Editing a 64-residue minibinder against an IrrE-like protein from Brevibacterium

The target is the IrrE N-terminal-like domain-containing protein from Brevibacterium.

Target sequence: MKNLFALAESKGIKVQEVQLRAFRGFYVKEVKIIVVSSLLNTAQKRTTLAHELGHAHYGDEAVLDQPMHEWQERRADEWAAQFLIAPQQYAEAESLHGPHPGAIAQHLNVTRELTEVWQTLIRKAA

Starting binder: MRRELVAAQKVLRRAREGRSEEEFVRELLRELDEALARKPPDDREAIKAVLEPGLRELMREARR

Predicted complex (target, then binder):
């Protein structure tokens, strides 16, 4: 969390935790705010904040076009995976738990879904 | 990026044009009510409580 908050601060982005049932989080570029749901566990909060910072990194704006939206979401997820999961950290987790994304995610304190994004990135780079 | 926020984002973008703060606040809240009508009411109100002060701050900065 400290590295994520420091990154947000460096970009002038306020991070707020708000109780939200229907949203994990969002980023609003115009007012430089990231919201993360207070209902999330620690792994979910880390992953969500990194995902929203990915949108901030690319300067993403909300769009109605479904292919563009999906592309924005994918690259934000990829950015978050690379930011939160160093290759050495992943290798250590895999050596301890095997290649099981749920067990690896628990070790890395990120979501299972983000671990799967990271695994996919490695396969594409191979 | 939440597609539910597209209309609200457009209001926030226009707020830099130096128009009435209260007019833009009312428009922002109306757009959020419409876009979030099928979401939990508590979520809708919480999002409004986050974005309204942001809009007011944005407009004050735009006025110098």
């Amino acid at each position: 969390m400290k590295n994520l908050f420091a990154l947000a601060e460096s970009k002038g982005i306020k991070v707020q935790e708000v109780q939200l049932r229907a949203f994990r989080g969002f980023y609003v570029k115009e007012v430089k705010i990231i919201v993360v749901s207070s209902l999330l566990n620690t792994a979910q909060k880390r992953t969500t904040l990194a995902h929203e910072l990915g949108h901030a990194h690319y300067g993403d704006e909300a769009v109605l076009d479904q292919p563009m939206h999906e592309w924005q979401e994918r690259r934000a997820d990829e950015w978050a995976a690379q930011f939160l999961i160093a290759p050495q950290q992943y290798a250590e987790a895999e050596s301890l738990h095997g290649p099981h994304p749920g067990a690896i995610a628990q070790h890395l304190n990120v979501t299972r879904e983000l671990t799967e994004v990271w695994q996919t990135l490695i396969r594409k780079a191979a | 990026m939440r597609r539910e926020l597209v209309a609200a984002q457009k209001v926030l973008r226009r707020a830099r044009e130096g128009r009435s703060e209260e007019e833009f606040v009312r428009e922002l809240l109306r757009e959020l009510d419409e876009a979030l009508a099928r979401k939990p009411p508590d979520d809708r109100e919480a999002i409004k409580a986050v974005l309204e002060p942001g809009l007011r701050e944005l407009m004050r900065e735009a006025r110098r």

Every structure here is a computer prediction, and the verdicts on binding come from scoring the interfaces in those predictions, not from any laboratory measurement.

The first design changed P53→E, on the binder's third helix. By the model's reckoning, the P53→E variant was as good a binder as the starting design, which stayed the best so far. P53 had no steady contact with the target, while E53 formed a salt bridge with the target's K14, a natural pairing of opposite charges. Elsewhere, binder Q9 lost its hydrogen bond to target E30, and V50 lost its packing on I33 and V35, which may have cancelled the gain.

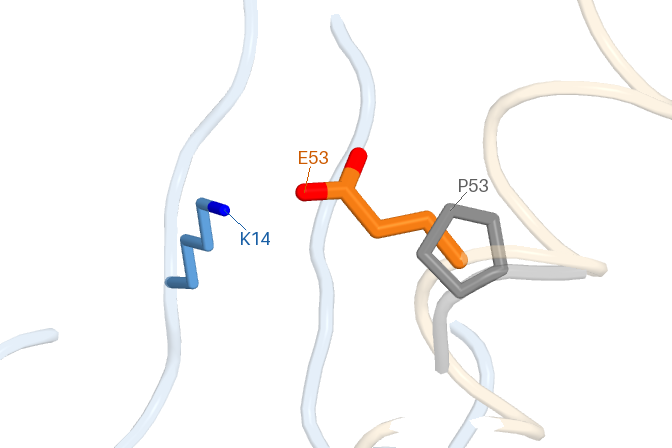
Close-up of P53→E beside the target's K14, with the old side chain in gray, the new one in orange and the target in blue. Dashes in these pictures mark polar contacts in a single prediction; some don't hold up in repeat predictions, and the text doesn't count them.

Next came D43→K/L58→K, both on the third helix. The prediction attached to D43→K/L58→K: it seems to hurt binding, and badly. D43 had packed on the target's L20 and R21 and hydrogen-bonded to the backbone of R21 and A22; L58 had packed on V31. With both lysines in place, the model could not settle on a reliable pose. A positive charge near R21 probably didn't help, but the pair can't be separated here. Neither edit was kept.

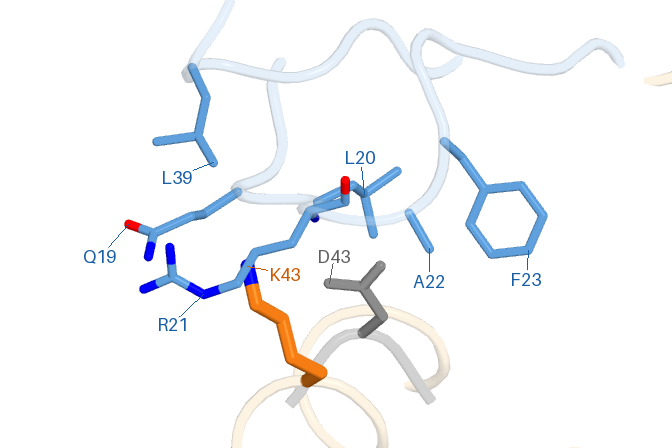
Close-up of D43→K, laid onto the earlier design's pose, near target residues L20, R21, A22 and F23.

L5→I/Q9→I altered two positions on the first helix. The pair was predicted to be neutral for binding, and the best design so far did not change. L5 had packed on the target's F26, whereas I5 only grazed V28. Q9 had hydrogen-bonded to E30 and to the backbone of A62; I9 kept only packing on E30, since its side chain cannot hydrogen-bond. V50 picked up contacts with Q16 and V18, which may have made up the difference.

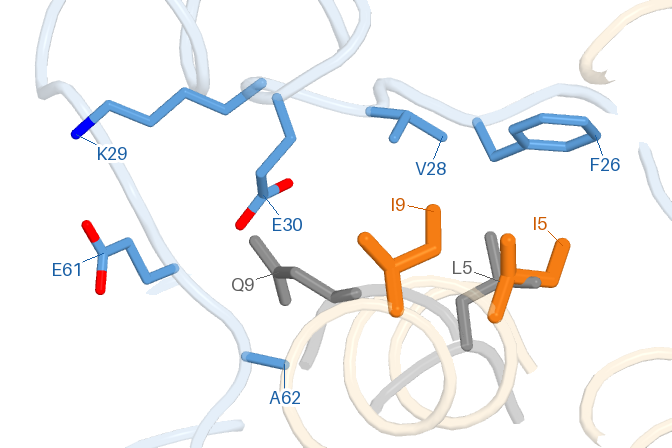
Close-up of L5→I and Q9→I near target residues F26, V28, E30 and A62.

The following design made a single edit, D43→S. Introduce D43→S and what you get, in the model, is a steep decline in binding. Serine is small and uncharged, so it probably cannot replace the acid that sat against R21 and hydrogen-bonded to the backbone of R21 and A22. No dependable pose came out, so the new contacts can't be read. D43 stayed.

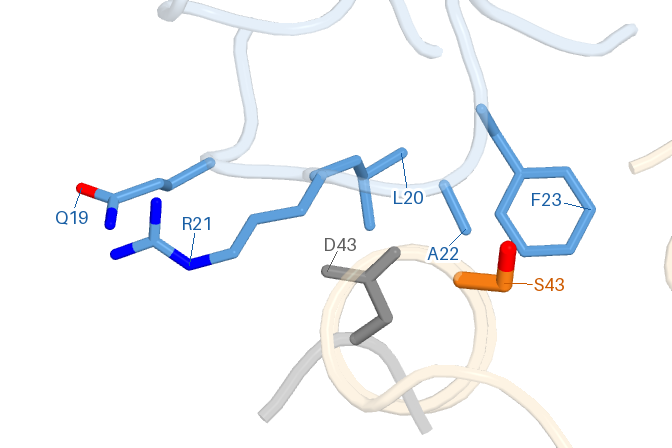
Close-up of D43→S, laid onto the earlier design's pose, near target residues L20, R21 and A22.

V25→I/K39→Y touched the second helix and the loop after it. The way I see it, going by the predictions, V25→I/K39→Y was a gain for binding, and both edits were carried forward. Residue 25 had no steady target contact before or after. K39 had packed on the target's F23, and Y39 packed on both A22 and F23, plausibly because an aromatic ring suits that greasy surface better than a charged chain. That points to Y39, though the edits were never tested apart. V50 also gained contacts with Q16 and V18.

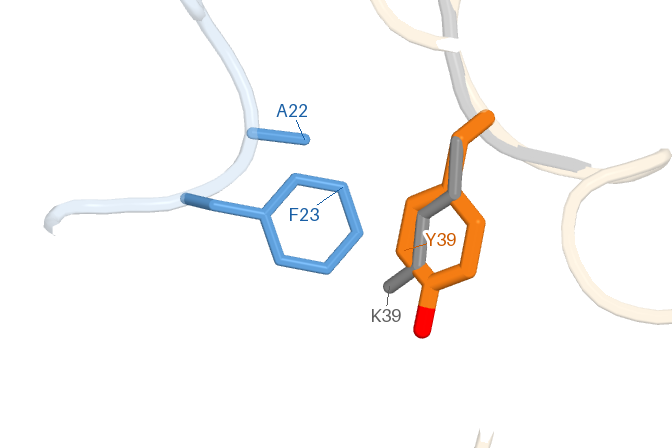
Close-up of K39→Y near target residues A22 and F23.

L36→H came next, on the second helix. By the model's reckoning, the L36→H variant was a weaker binder than the best design so far, and L36 was retained. Both side chains packed on the target's F23, and R2 even gained a hydrogen bond to Q66. The likeliest reason for the drop is that histidine is more polar than leucine, a poorer partner for a phenylalanine.

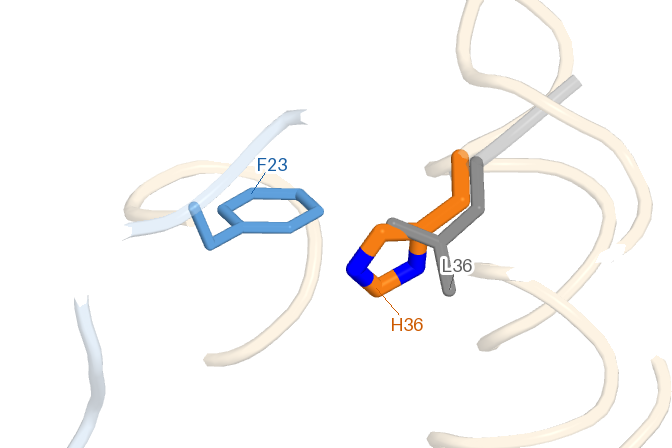
Close-up of L36→H near the target's F23.

Then D43→Y, back on the third helix. The prediction attached to D43→Y: it seems to hurt binding severely. The ring carries no negative charge to set beside R21, and the model again failed to commit to a pose. The aspartate, with its packing on L20 and R21 and its hydrogen bonds to the loop's backbone, remained in the best design so far.

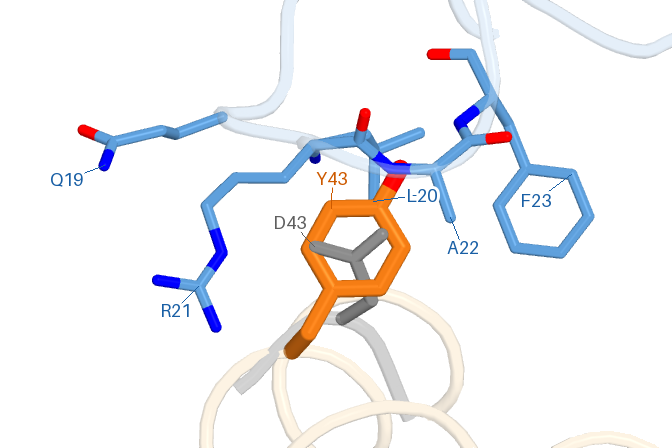
Close-up of D43→Y, laid onto the earlier design's pose, near target residues L20, R21 and A22.

R3→H/Q9→H put two histidines on the first helix. Together they were predicted to be neutral for binding, and neither was adopted. R3 had hydrogen-bonded to the target's Q66; H3 packed on L64 instead. H9 kept the hydrogen bond to E30 and added packing on A62. Meanwhile L12 lost E30 and L36 lost F23, while L51 gained F26, so gains and losses may roughly balance.

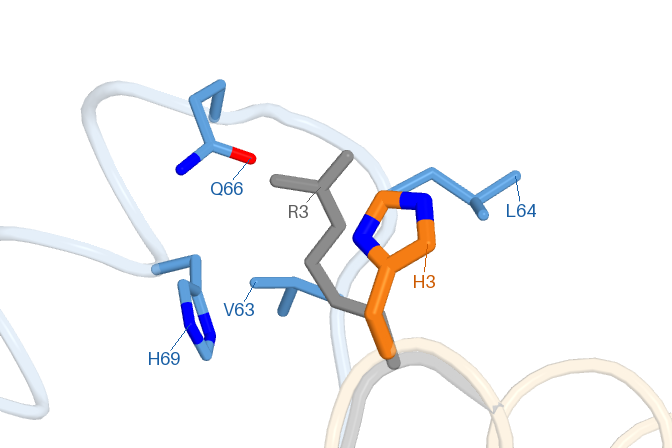
Close-up of R3→H near target residues L64, Q66 and H69.

P40→D fell in the loop before the third helix. Introduce P40→D and what you get is no predicted shift in binding, so P40 stayed. The proline had packed on the target's A22, and the aspartate formed a salt bridge with R21 instead. One plausible reading is that the new charge pairing merely paid for the lost packing.

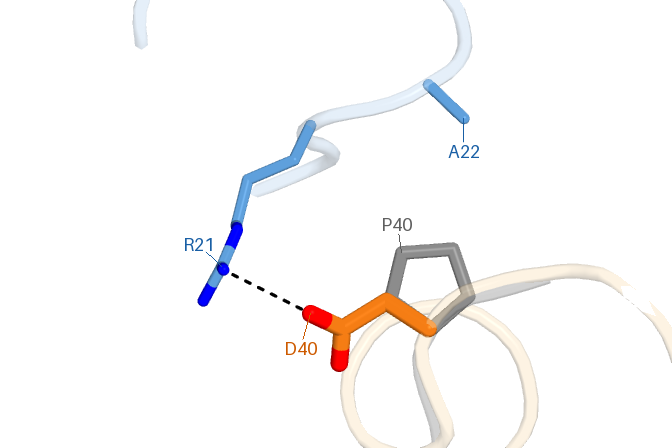
Close-up of P40→D near target residues R21 and A22.

M1→V/P40→I paired the binder's first residue with that same loop position. The way I see it, M1→V/P40→I was a heavy loss for binding, at least as modelled, and it was dropped. V1 gained packing on the target's F23, which M1 had lacked in the best design so far, while residue 40 moved its packing from A22 to R21. Q9 lost its hydrogen bond to E30, and L36 lost F23. Those losses may contribute, but they don't obviously account for so large a fall, and the edits can't be told apart.

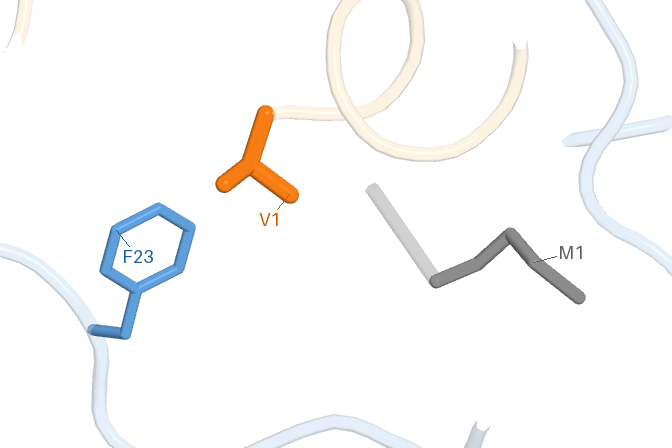
Close-up of M1→V near the target's F23, with the old binder laid onto the new pose.

Q9→K/R13→D changed two first-helix residues facing acidic parts of the target. By the model's reckoning, the Q9→K/R13→D variant was as good a binder as the best design so far, which was left unchanged. K9 still packed on E30 but lost Q9's hydrogen bond. R13 had made a salt bridge with E61; D13, carrying the same charge as that glutamate, had no steady contact. Losing the salt bridge cost little in the prediction, perhaps because the new lysine eased the charge balance.

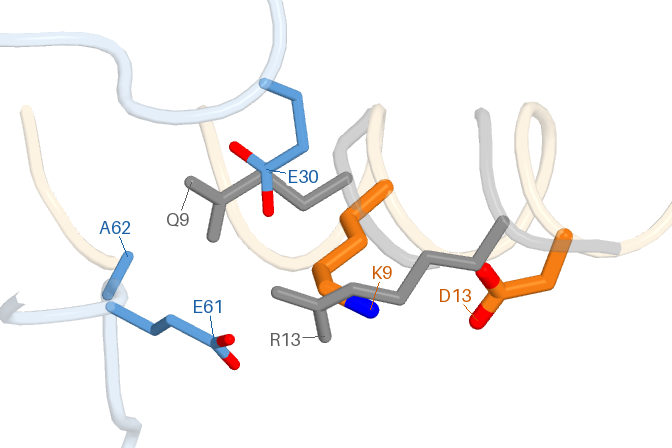
Close-up of Q9→K and R13→D near target residues E30, E61 and A62.

The next design carried V6→T, also on the first helix. The prediction attached to V6→T: it seems not to matter for binding. V6 had packed on the target's A62, V63 and L64, while T6 only brushed A62 and L64, as might be expected of a more polar side chain. L12 and L36 also lost contacts, with E30 and F23. Why this cost nothing isn't clear from the contacts. V6 was kept.

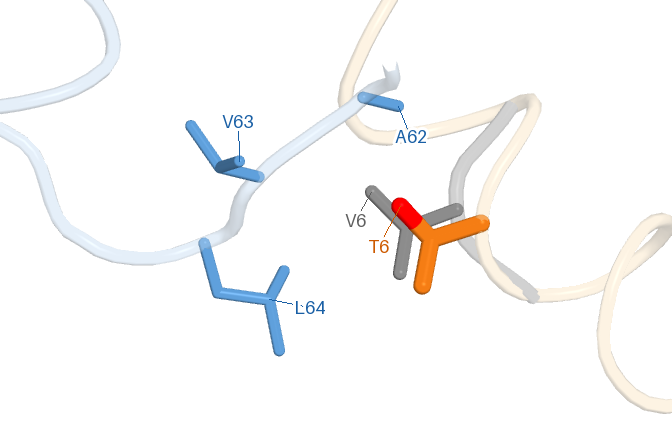
Close-up of V6→T near target residues A62, V63 and L64.

Q9→H/D43→W combined a first-helix edit with one on the third. The combination was predicted to be very unfavorable for binding, and it was discarded. No trustworthy pose emerged. Q9→H had already been part of a neutral pair, so suspicion falls on the tryptophan, which is bulky and lacks the acid's charge, but this design alone can't prove it.

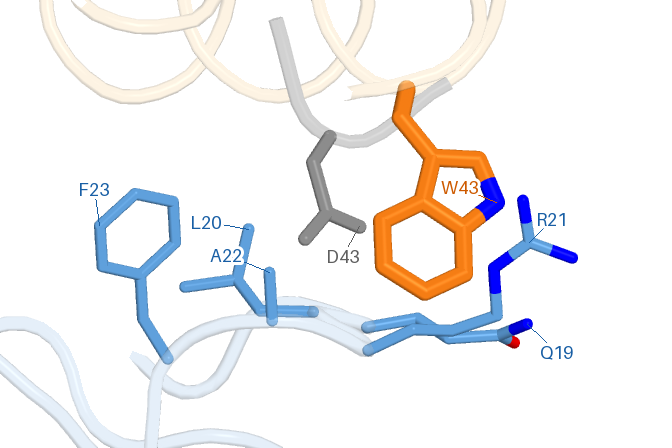
Close-up of D43→W, laid onto the earlier design's pose, near target residues L20, R21 and A22.

V50→W enlarged a side chain on the third helix. Introduce V50→W and what you get is a sharp predicted decline in binding, so V50 remained. The valine had packed on the target's Q16, V18 and V35; the tryptophan touched V18, F26, I33 and V35. But L51 lost V28, L55 lost V31, and Q9 lost its hydrogen bond to E30. The larger side chain probably disturbed its neighbors more than its own contacts repaid.

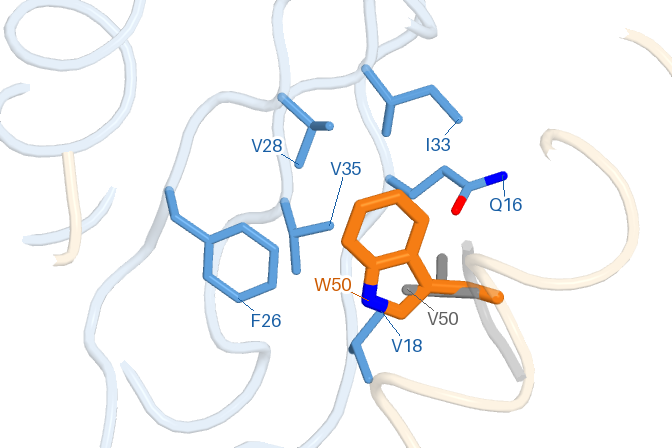
Close-up of V50→W near target residues V18, F26, I33 and V35.

V6→F/D43→F placed phenylalanines on the first and third helices. The way I see it, V6→F/D43→F was a large loss for binding by the model's account, and neither was taken up. The pose was too uncertain to read. Phenylalanine at 43 can neither carry the acid's charge nor hydrogen-bond through its side chain, though F6 may have contributed too.

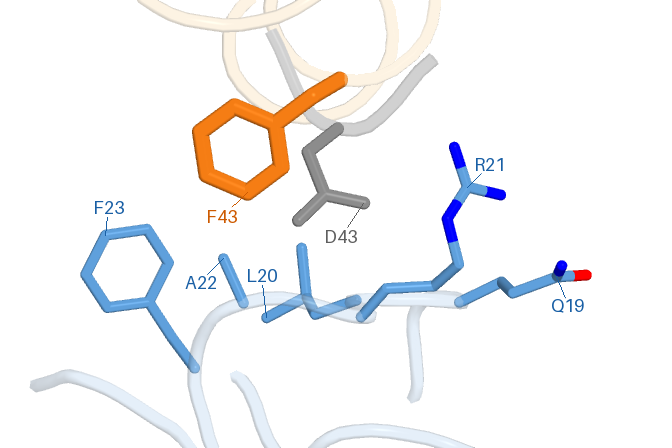
Close-up of D43→F near target residues L20, R21 and A22.

R19→M/L58→Y changed the loop after the first helix and the third helix. By the model's reckoning, the R19→M/L58→Y variant was a stronger binder than the best design so far, and it took that place. Residue 19 had no steady target contact either way. L58 had only skimmed the target's E30, while the larger Y58 packed on it, and L51 gained F26. The contacts favor Y58 as the source, without isolating it.

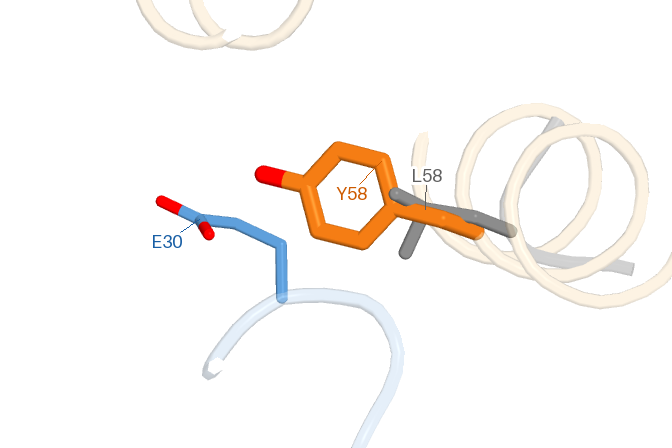
Close-up of L58→Y near the target's E30.

Y39→L/G54→A revisited the loop tyrosine and added a third-helix edit. The prediction attached to Y39→L/G54→A: it seems to hurt binding a great deal. L39 kept F23 but lost A22, perhaps because it is smaller and not aromatic. A54 gained packing on V31. Elsewhere, R3 lost its hydrogen bond to Q66 and its packing on H69, and L36 lost F23. Y39 and G54 both stayed.

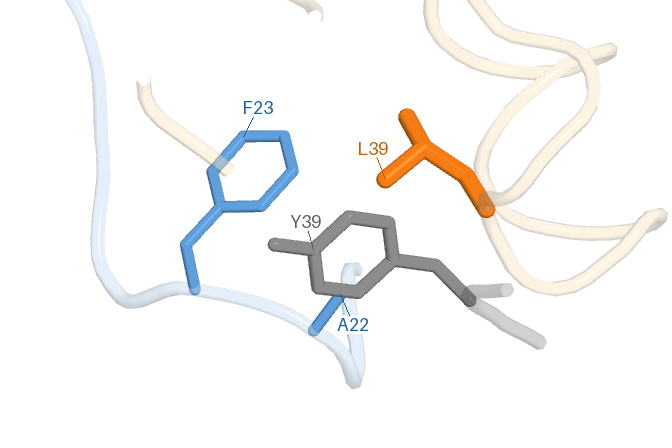
Close-up of Y39→L near target residues A22 and F23.

L12→F enlarged a first-helix side chain. On its own it was predicted to be favorable for binding, and it was carried forward. L12 had packed on the target's E30; F12 packed on V28, E30 and V31, plausibly because a bigger greasy ring covers more of that surface. This outweighed lost packing by Q9 on E30, L51 on F26 and L55 on V31.

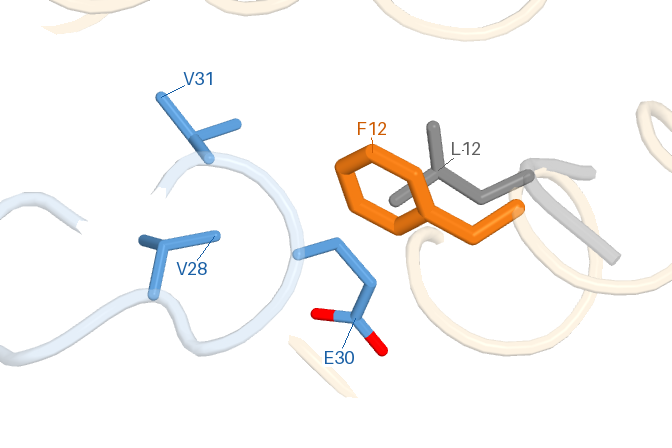
Close-up of L12→F near target residues V28, E30 and V31.

L36→D returned to the second helix. Introduce L36→D and what you get is a large predicted decline in binding, so L36 stayed. The leucine had packed on the target's F23, but the aspartate had no steady contact, as expected of a charged group beside a greasy ring. R2 exchanged some contacts for others, without rescuing the design.

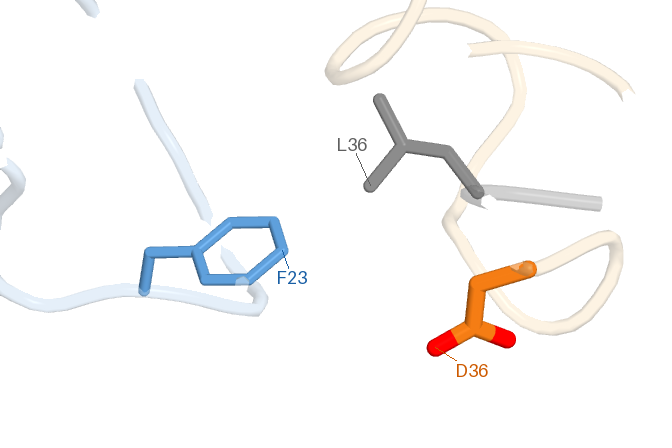
Close-up of L36→D near the target's F23.

The overall best is therefore the design carrying V25→I, K39→Y, R19→M, L58→Y and L12→F, predicted to bind far better than the start.

Final binder: MRRELVAAQKVFRRAREGMSEEEFIRELLRELDEALARYPPDDREAIKAVLEPGLREYMREARR

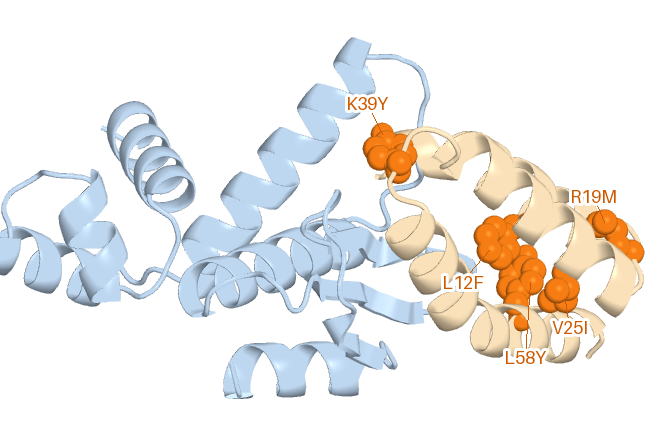
The whole final complex, with the target in pale blue, the binder in pale orange and the side chains that differ from the start as orange spheres.

What does this target want from a binder? The predictions favor, above all, an aspartate at 43, set against the target's L20–A22 loop. Lysine, serine, tyrosine, tryptophan and phenylalanine all fared far worse there, and serine and tyrosine did so as lone edits. Around the target's F23, they favor greasy side chains: leucine at 36, where histidine was worse and aspartate much worse, and probably tyrosine at 39, though it was always tested with a partner.

Near E30 and V31, a large aromatic side chain is favored at 12, and probably at 58. Size doesn't help everywhere, though: at 50, valine is favored over tryptophan. Positions 9 and 53 look more tolerant, as does 6 toward threonine, and 40 accepted aspartate, while isoleucine there failed only alongside M1→V. The main things to avoid are losing the acid at 43, putting polar or charged groups against F23, and judging an edit by its new contacts alone, since neighbors often lost theirs.